Nanobody substitutions against a Rhizophagus irregularis SAM domain-containing protein

Target, a SAM domain-containing protein from Rhizophagus irregularis: MDLCLKEIIHNFTTNELLFYLDNLNLQLDQEDIEILKRSKISGPNFLHLNKEDLLRINLELGPAITLSVFISKINAGTVQQEDLIPCIMRMKRPYSEYF

Starting nanobody, numbered sequentially rather than by an antibody scheme: QVQLQESGGGLVQAGGSLRLSCAASGNDFSSMTLGWYRQAPGKERELVASISRNGVTNYADSVKGRFTISRDNAKNTVYLQMNSLKPEDTAVYYCAAAPAGSVVFGGPFEEDYAYWGQGTQVTVSS

Backbone model:
Amino acid sequence: MDLCLKEIIHNFTTNELLFYLDNLNLQLDQEDIEILKRSKISGPNFLHLNKEDLLRINLELGPAITLSVFISKINAGTVQQEDLIPCIMRMKRPYSEYF
Amino acid sequence: QVQLQESGGGLVQAGGSLRLSCAASGNDFSSMTLGWYRQAPGKERELVASISRNGVTNYADSVKGRFTISRDNAKNTVYLQMNSLKPEDTAVYYCAAAPAGSVVFGGPFEEDYAYWGQGTQVTVSS
């Protein structure tokens, strides 16, 4: 489960990552999305970000904490079930529908 | 409980443009992911474009650079601007909506969308 989410996120382009994050209950607004997009945050680098990195790209403290906690939960394997929706969908669909 | 109604389809010559509109009634439009799908005769319905609640977009490779999806939450409306139309764009175009958290991988999977319009025909003549 946790390896599945990391693998899926790792393969996201910036646009796919932002689409995913915007579908979660992370309370990100349009400005937060635009900051992440402008900074070219993509799947491979997303999981390595900490709060200080997120503040450095000019996210406000609230979004920066929210994202850093979410990243920490992914890396620790303690994410909520709704955050695992991509893994659940991958498991339910034929392999060929992903490619 | 969302109802979707497409408009703006029609006949257009290759190289031309059309703008599709999809008006939504009901609650929670501003929190939904919206998509445009199309189905040509004898083919499976395919994603054309999708847009998240905060405006993150995704496009099929075949329409990138030619089509633009946008949304106006004040009017509960999603749009598809189609430029440089080709005969292979001929299809019935459907508007679709999904609650947050339902759509994965940029929205290619129809089962992620709970609400669908009736469709509008787009025909591109050569």

All structures and effects on binding described here are computed predictions, not measurements.

1. Seemingly, the T33→Y/S102→V mutant has lower predicted affinity than the template (the best design so far, here the starting nanobody). In CDR1, T33 lies against target F19 and hydrogen-bonds to N23, while S102 in CDR3 has no stable partner. The mutant cannot be placed reliably. Tyrosine may be too large for position 33, but the paired change leaves this open.

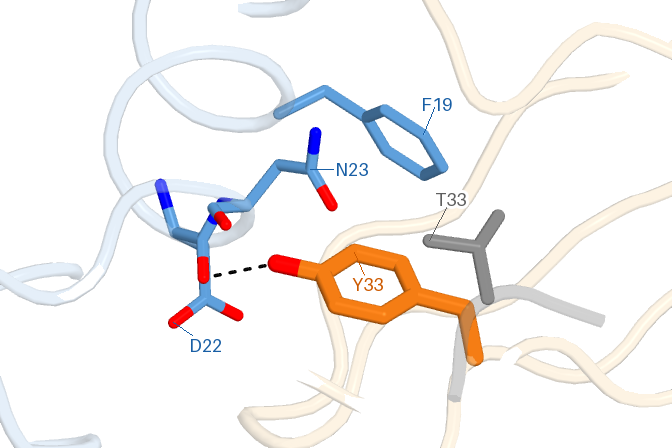
T33→Y near target F19, D22 and N23, with the old side chain gray, the new one orange and target residues blue. The close-ups each come from a single predicted structure, whose polar contacts are dashed; a bond that most other predictions lack is treated as absent in the text.

2. The binder bearing T33→W/V104→I is predicted to engage the target far less tightly than the template does. V104 in CDR3 originally rests on target I85, P86 and M89. Both substitutions add bulk at existing contacts, so crowding is plausible, although no dependable binding mode emerges to show it.

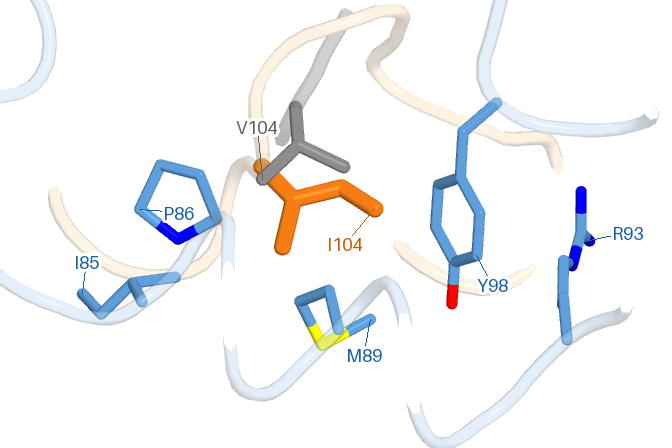
V104→I near target I85, P86 and M89.

3. In this model, R53→K/N54→R appears to leave the binder much worse at binding. In the template's CDR2, R53 forms a salt bridge with target D22 and hydrogen-bonds to the backbone of D22 and L24. N54 bonds to D22 and the L28 backbone while nestling against D29 and Q30. The mutant's position is uncertain, but a long arginine probably cannot reproduce asparagine's short-range bonds.

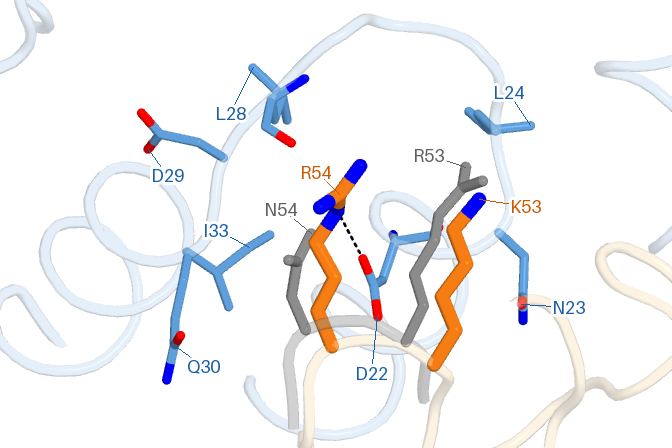
R53→K/N54→R near target D22, L24, L28, D29 and Q30.

4. The S52→T mutant's predicted affinity is higher than the template's. Like serine, threonine at this CDR2 position contacts target F19 and D22 and hydrogen-bonds to D22. Elsewhere, binder V104 loses touch with target M89. The contacts show no obvious gain, though the added methyl may fill space or steady the loop while preserving the hydroxyl. This mutant becomes the template.

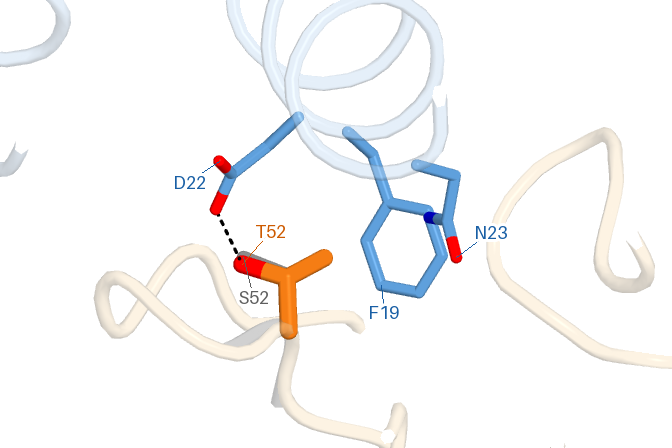
S52→T near target F19, D22 and N23.

5. The binder bearing T52→N/N54→Q is expected to hold the target far less tightly than the template does, and has no trustworthy placement. Both original residues hydrogen-bond to target D22, and N54 now also reaches the Q30 backbone. The replacements remain polar but are longer, suggesting that reach matters as well as bonding chemistry.

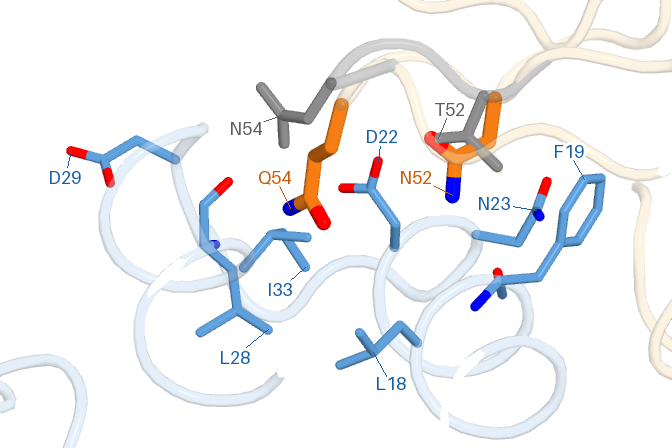
T52→N/N54→Q laid onto the template's pose, near target F19, D22, L28 and D29.

6. In this model, N54→D/T57→S appears to weaken binding greatly. The mutant settles into no convincing position. T57 in CDR2 bonds to target N15 through its backbone, which serine could also do. Aspartate is the likelier problem, since it removes the side-chain hydrogen-bond donor of N54 and brings negative charge near target D22 and D29.

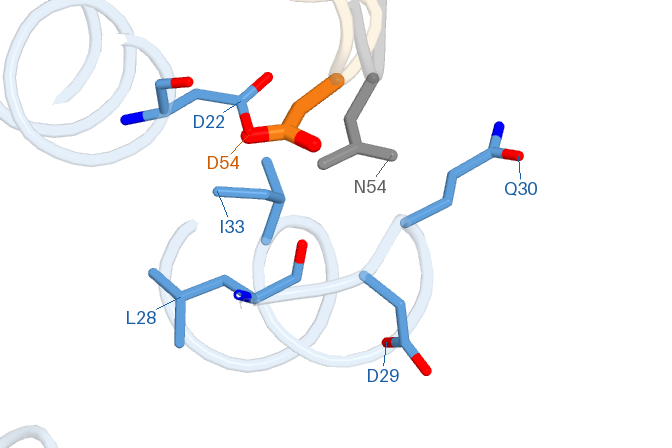
N54→D laid onto the template's pose, near target D22, L28, D29 and Q30.

7. Seemingly, the F105→G/G107→R mutant has higher predicted affinity than the template. In CDR3, F105 lies on target I8 and F12, whereas glycine only grazes the F12 area. Position 107 goes from brushing target F19 to bonding with the E97 backbone. Binder V103 gains contact with N23, P108 meets F19, and D112 forms a salt bridge with K92. The loop may seat better overall, though neither substitution can be credited alone. Both enter the template.

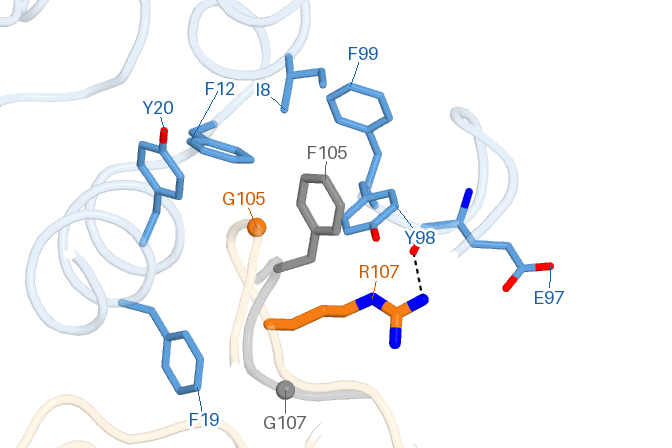
F105→G/G107→R near target I8, F12, F19, E97 and Y98.

8. The binder bearing N54→S/T57→S is predicted to engage the target less tightly than the template does. S57 retains the backbone bond to target N15. S54 still bonds to D22 and touches Q30, but loses D29 and the bonds to the L28 and Q30 backbone, probably because it is too short. Binder R53 and R107 gain bonds to the target backbone at L28 and F99, respectively, while the D112 salt bridge disappears.

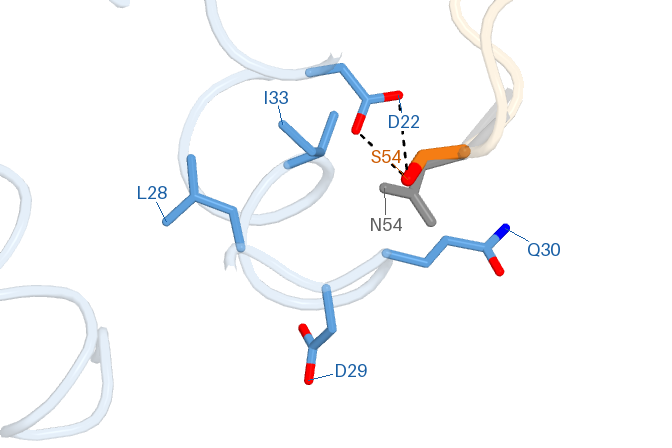
N54→S near target D22, L28, D29 and Q30.

9. In this model, S50→M/T52→G appears to leave the binder far worse at binding. M50 in CDR2 contacts target F19 just as serine does, but G52 scarcely reaches F19 or D22 and lacks the hydroxyl that bonds to D22. Binder R53 and D112 also lose their salt bridges. Neighbouring residues pick up contacts with F19 and D22, apparently too little to compensate.

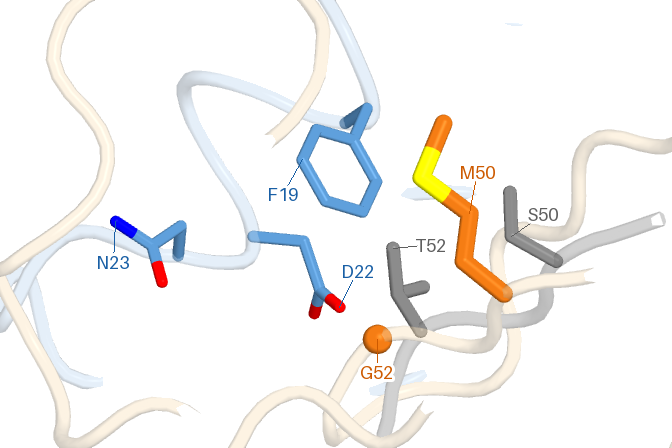
S50→M/T52→G near target F19, D22 and N23.

10. The R53→K mutant's predicted affinity is about the same as the template's, which is retained. Lysine stays against target D22 without arginine's salt bridge. That bridge therefore seems dispensable here, which points to N54→R as the likelier cause of the loss in mutant 3.

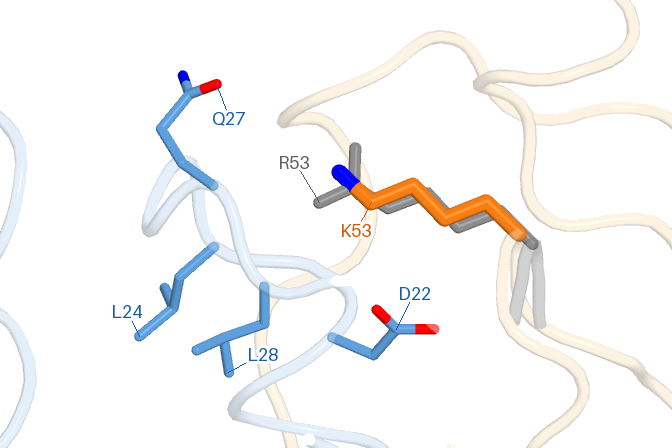
R53→K near target D22, L24, Q27 and L28.

11. The binder bearing F109→L/D112→V is expected to grip the target less tightly than the template does. In CDR3, F109 lies against target R93, E97 and Y98, while leucine merely skims F99. V112 cannot pair with target K92 and finds no lasting partner. The binder shifts, gaining a backbone bond from G101 to N23 but losing the R107 bond to E97 and the E111 salt bridge to R93. The aromatic ring and acidic group may together help position this loop.

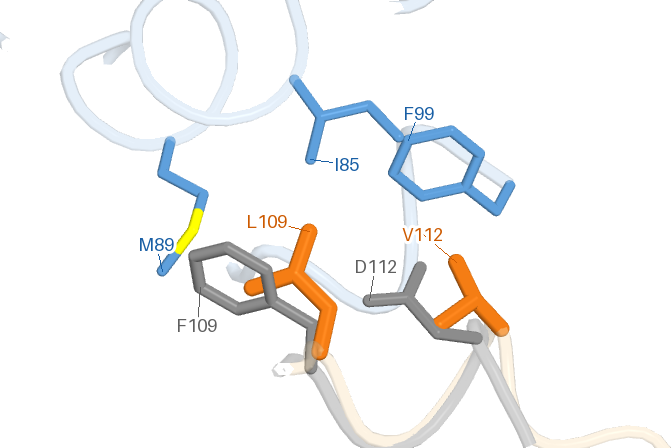
F109→L/D112→V near target I85, M89 and F99, with the old binder laid onto the new pose.

12. In this model, G55→V/F109→Y appears to leave binding roughly unchanged, and the template stays. G55 in CDR2 only brushes target D22, whereas valine rests on Q30. Y109 keeps R93 and E97 but loses Y98. Binder N58 gains a hydrogen bond to target N15, and R107 loses its bond to E97. These changes may offset each other, and tyrosine seems a tolerable ring at 109.

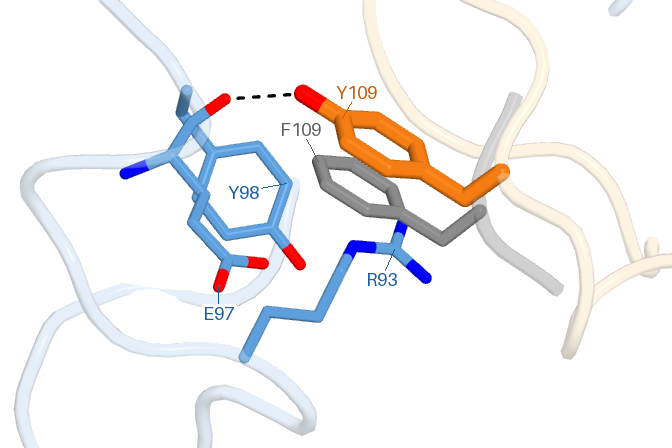
F109→Y near target R93, E97 and Y98.

13. Seemingly, the P108→Y mutant has lower predicted affinity than the template. Proline sits against target F19, but tyrosine makes no consistent contact. The D112 salt bridge is lost, although binder G101 bonds to N23 and R107 meets Y98 and F99. Proline probably supplies both a compact contact and a useful bend in CDR3.

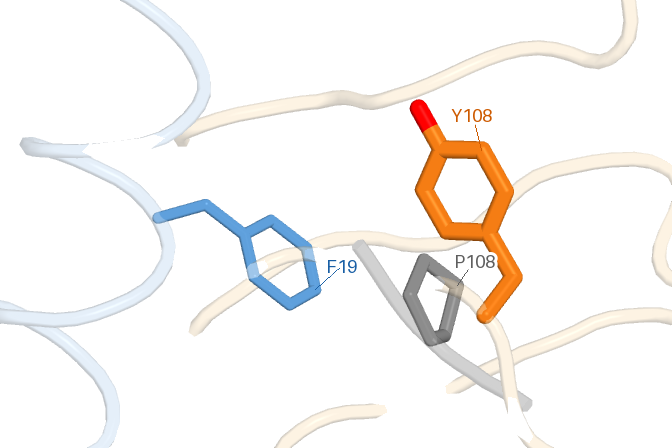
P108→Y near target F19.

14. The binder bearing T33→I/G105→I is predicted to engage the target less tightly than the template does. I33 touches target N23 but cannot hydrogen-bond to it as threonine does. I105 reaches I8, F12 and Y98, making fuller contact than glycine, while the D112 salt bridge goes. Either the missing hydroxyl or renewed bulk at 105 could outweigh that extra hydrophobic contact.

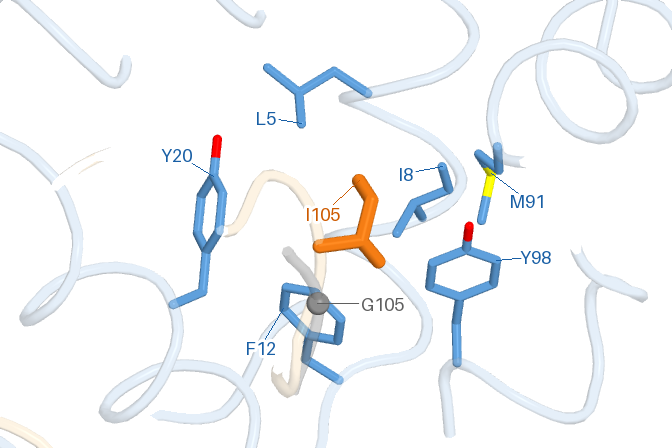
G105→I near target I8, F12 and Y98.

15. In this model, R107→K appears to leave the binder about as good at binding as the template, which is kept. Lysine gives up the bond to the target E97 backbone and only grazes F19, and the salt bridge from D112 to K92 also disappears. Neither interaction looks essential, so losing that bridge is unlikely to explain the weaker mutants by itself.

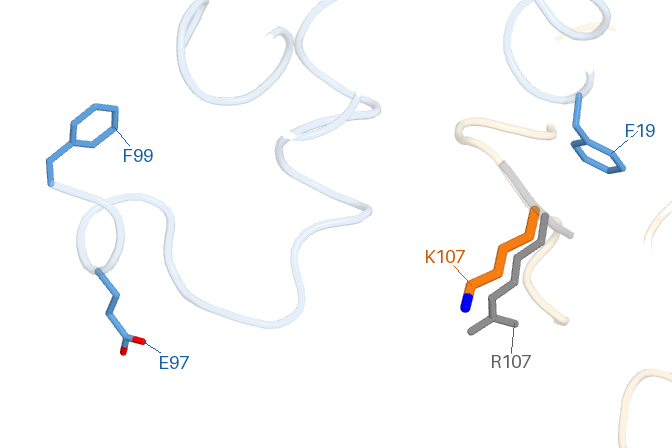
R107→K near target F19, E97 and F99.

16. The N54→G/G101→S mutant's predicted affinity is far lower than the template's. G54 keeps only its backbone bond to target D22, abandoning L28, D29 and Q30. In CDR3, S101 loses glycine's faint contact with N23. Small gains at binder T33, N58 and A100 do not make up the difference. Removal of the asparagine side chain is the likelier cause, though it is not tested alone.

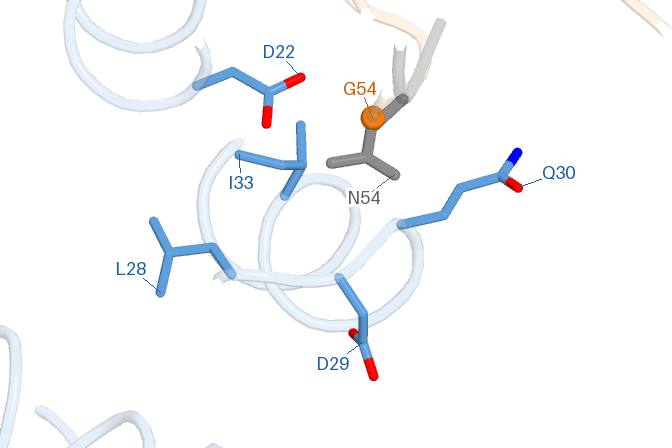
N54→G near target D22, L28, D29 and Q30.

17. The binder bearing N58→I/G106→P is predicted to engage the target more tightly than the template does. Position 58 in CDR2 contacts target F19 before and after, but isoleucine offers the ring a nonpolar surface. In CDR3, proline rests on F12, E16 and Y98, where glycine makes only glancing contacts, and may also stiffen the loop. Binder N54 additionally reaches target I33. Either substitution could supply the gain, and both join the template.

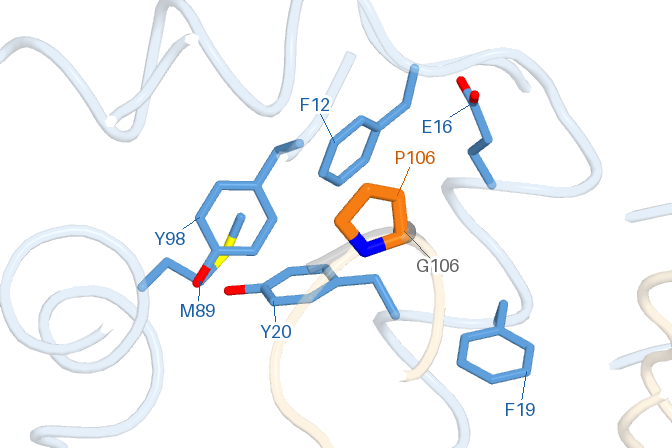
G106→P near target F12, E16, F19 and Y98.

18. In this model, T52→P/T57→S appears to leave the binder worse at binding. P52 touches target F19, D22 and N23 but cannot donate a hydrogen bond to D22, and S57 loses the backbone bond to N15. Binder G55 and V56 gain backbone bonds to D22, while R53 loses its salt bridge and N54 its contact with I33. Since serine keeps the N15 bond in mutant 8, proline may be rearranging CDR2.

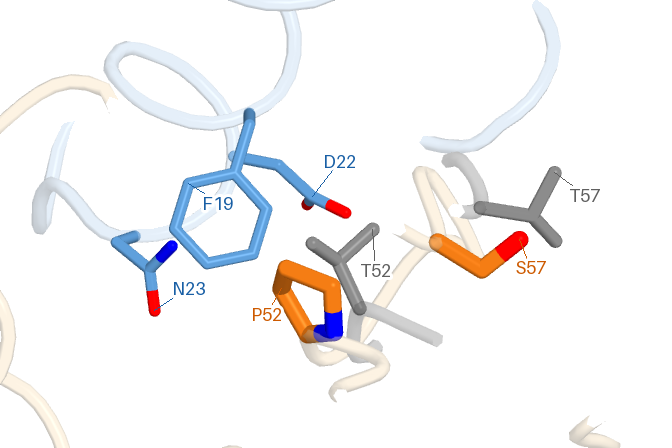
T52→P/T57→S near target F19, D22 and N23.

The best design overall is mutant 17, carrying S52→T/N58→I/F105→G/G106→P/G107→R. It has a confidently modelled interface and is predicted to bind far better than the starting nanobody.

Final sequence: QVQLQESGGGLVQAGGSLRLSCAASGNDFSSMTLGWYRQAPGKERELVASITRNGVTIYADSVKGRFTISRDNAKNTVYLQMNSLKPEDTAVYYCAAAPAGSVVGPRPFEEDYAYWGQGTQVTVSS

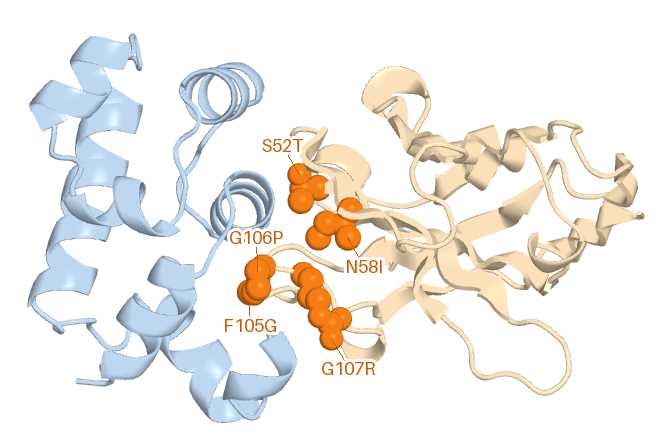
The final complex, with the target pale blue, the binder pale orange and side chains that differ from the start as orange spheres.

The predictions favor a binder that surrounds target F19 with compact, largely nonpolar side chains, here T52, V56, I58, V103 and P108. Beside this patch they favor short polar groups: threonine at 52 for target D22, threonine at 33 for N23, and asparagine at 54 for D22 and the L28 and Q30 backbone. Every mutant replacing T33 or N54 fares worse, although each also carries another substitution. The backbone of binder T57 adds a bond to target N15.

In CDR3, the predictions favor glycine at 105, proline at 106 against target F12, E16 and Y98, and an aromatic ring at 109 against R93. Binder E111 and D112 complement target R93 and K92, while 53 and 107 accept either arginine or lysine. The changes to avoid, on this evidence, are bulk at 33, loss of the hydroxyl at 52, altered length or charge at 54, tyrosine at 108, and removing the ring at 109 together with the charge at 112.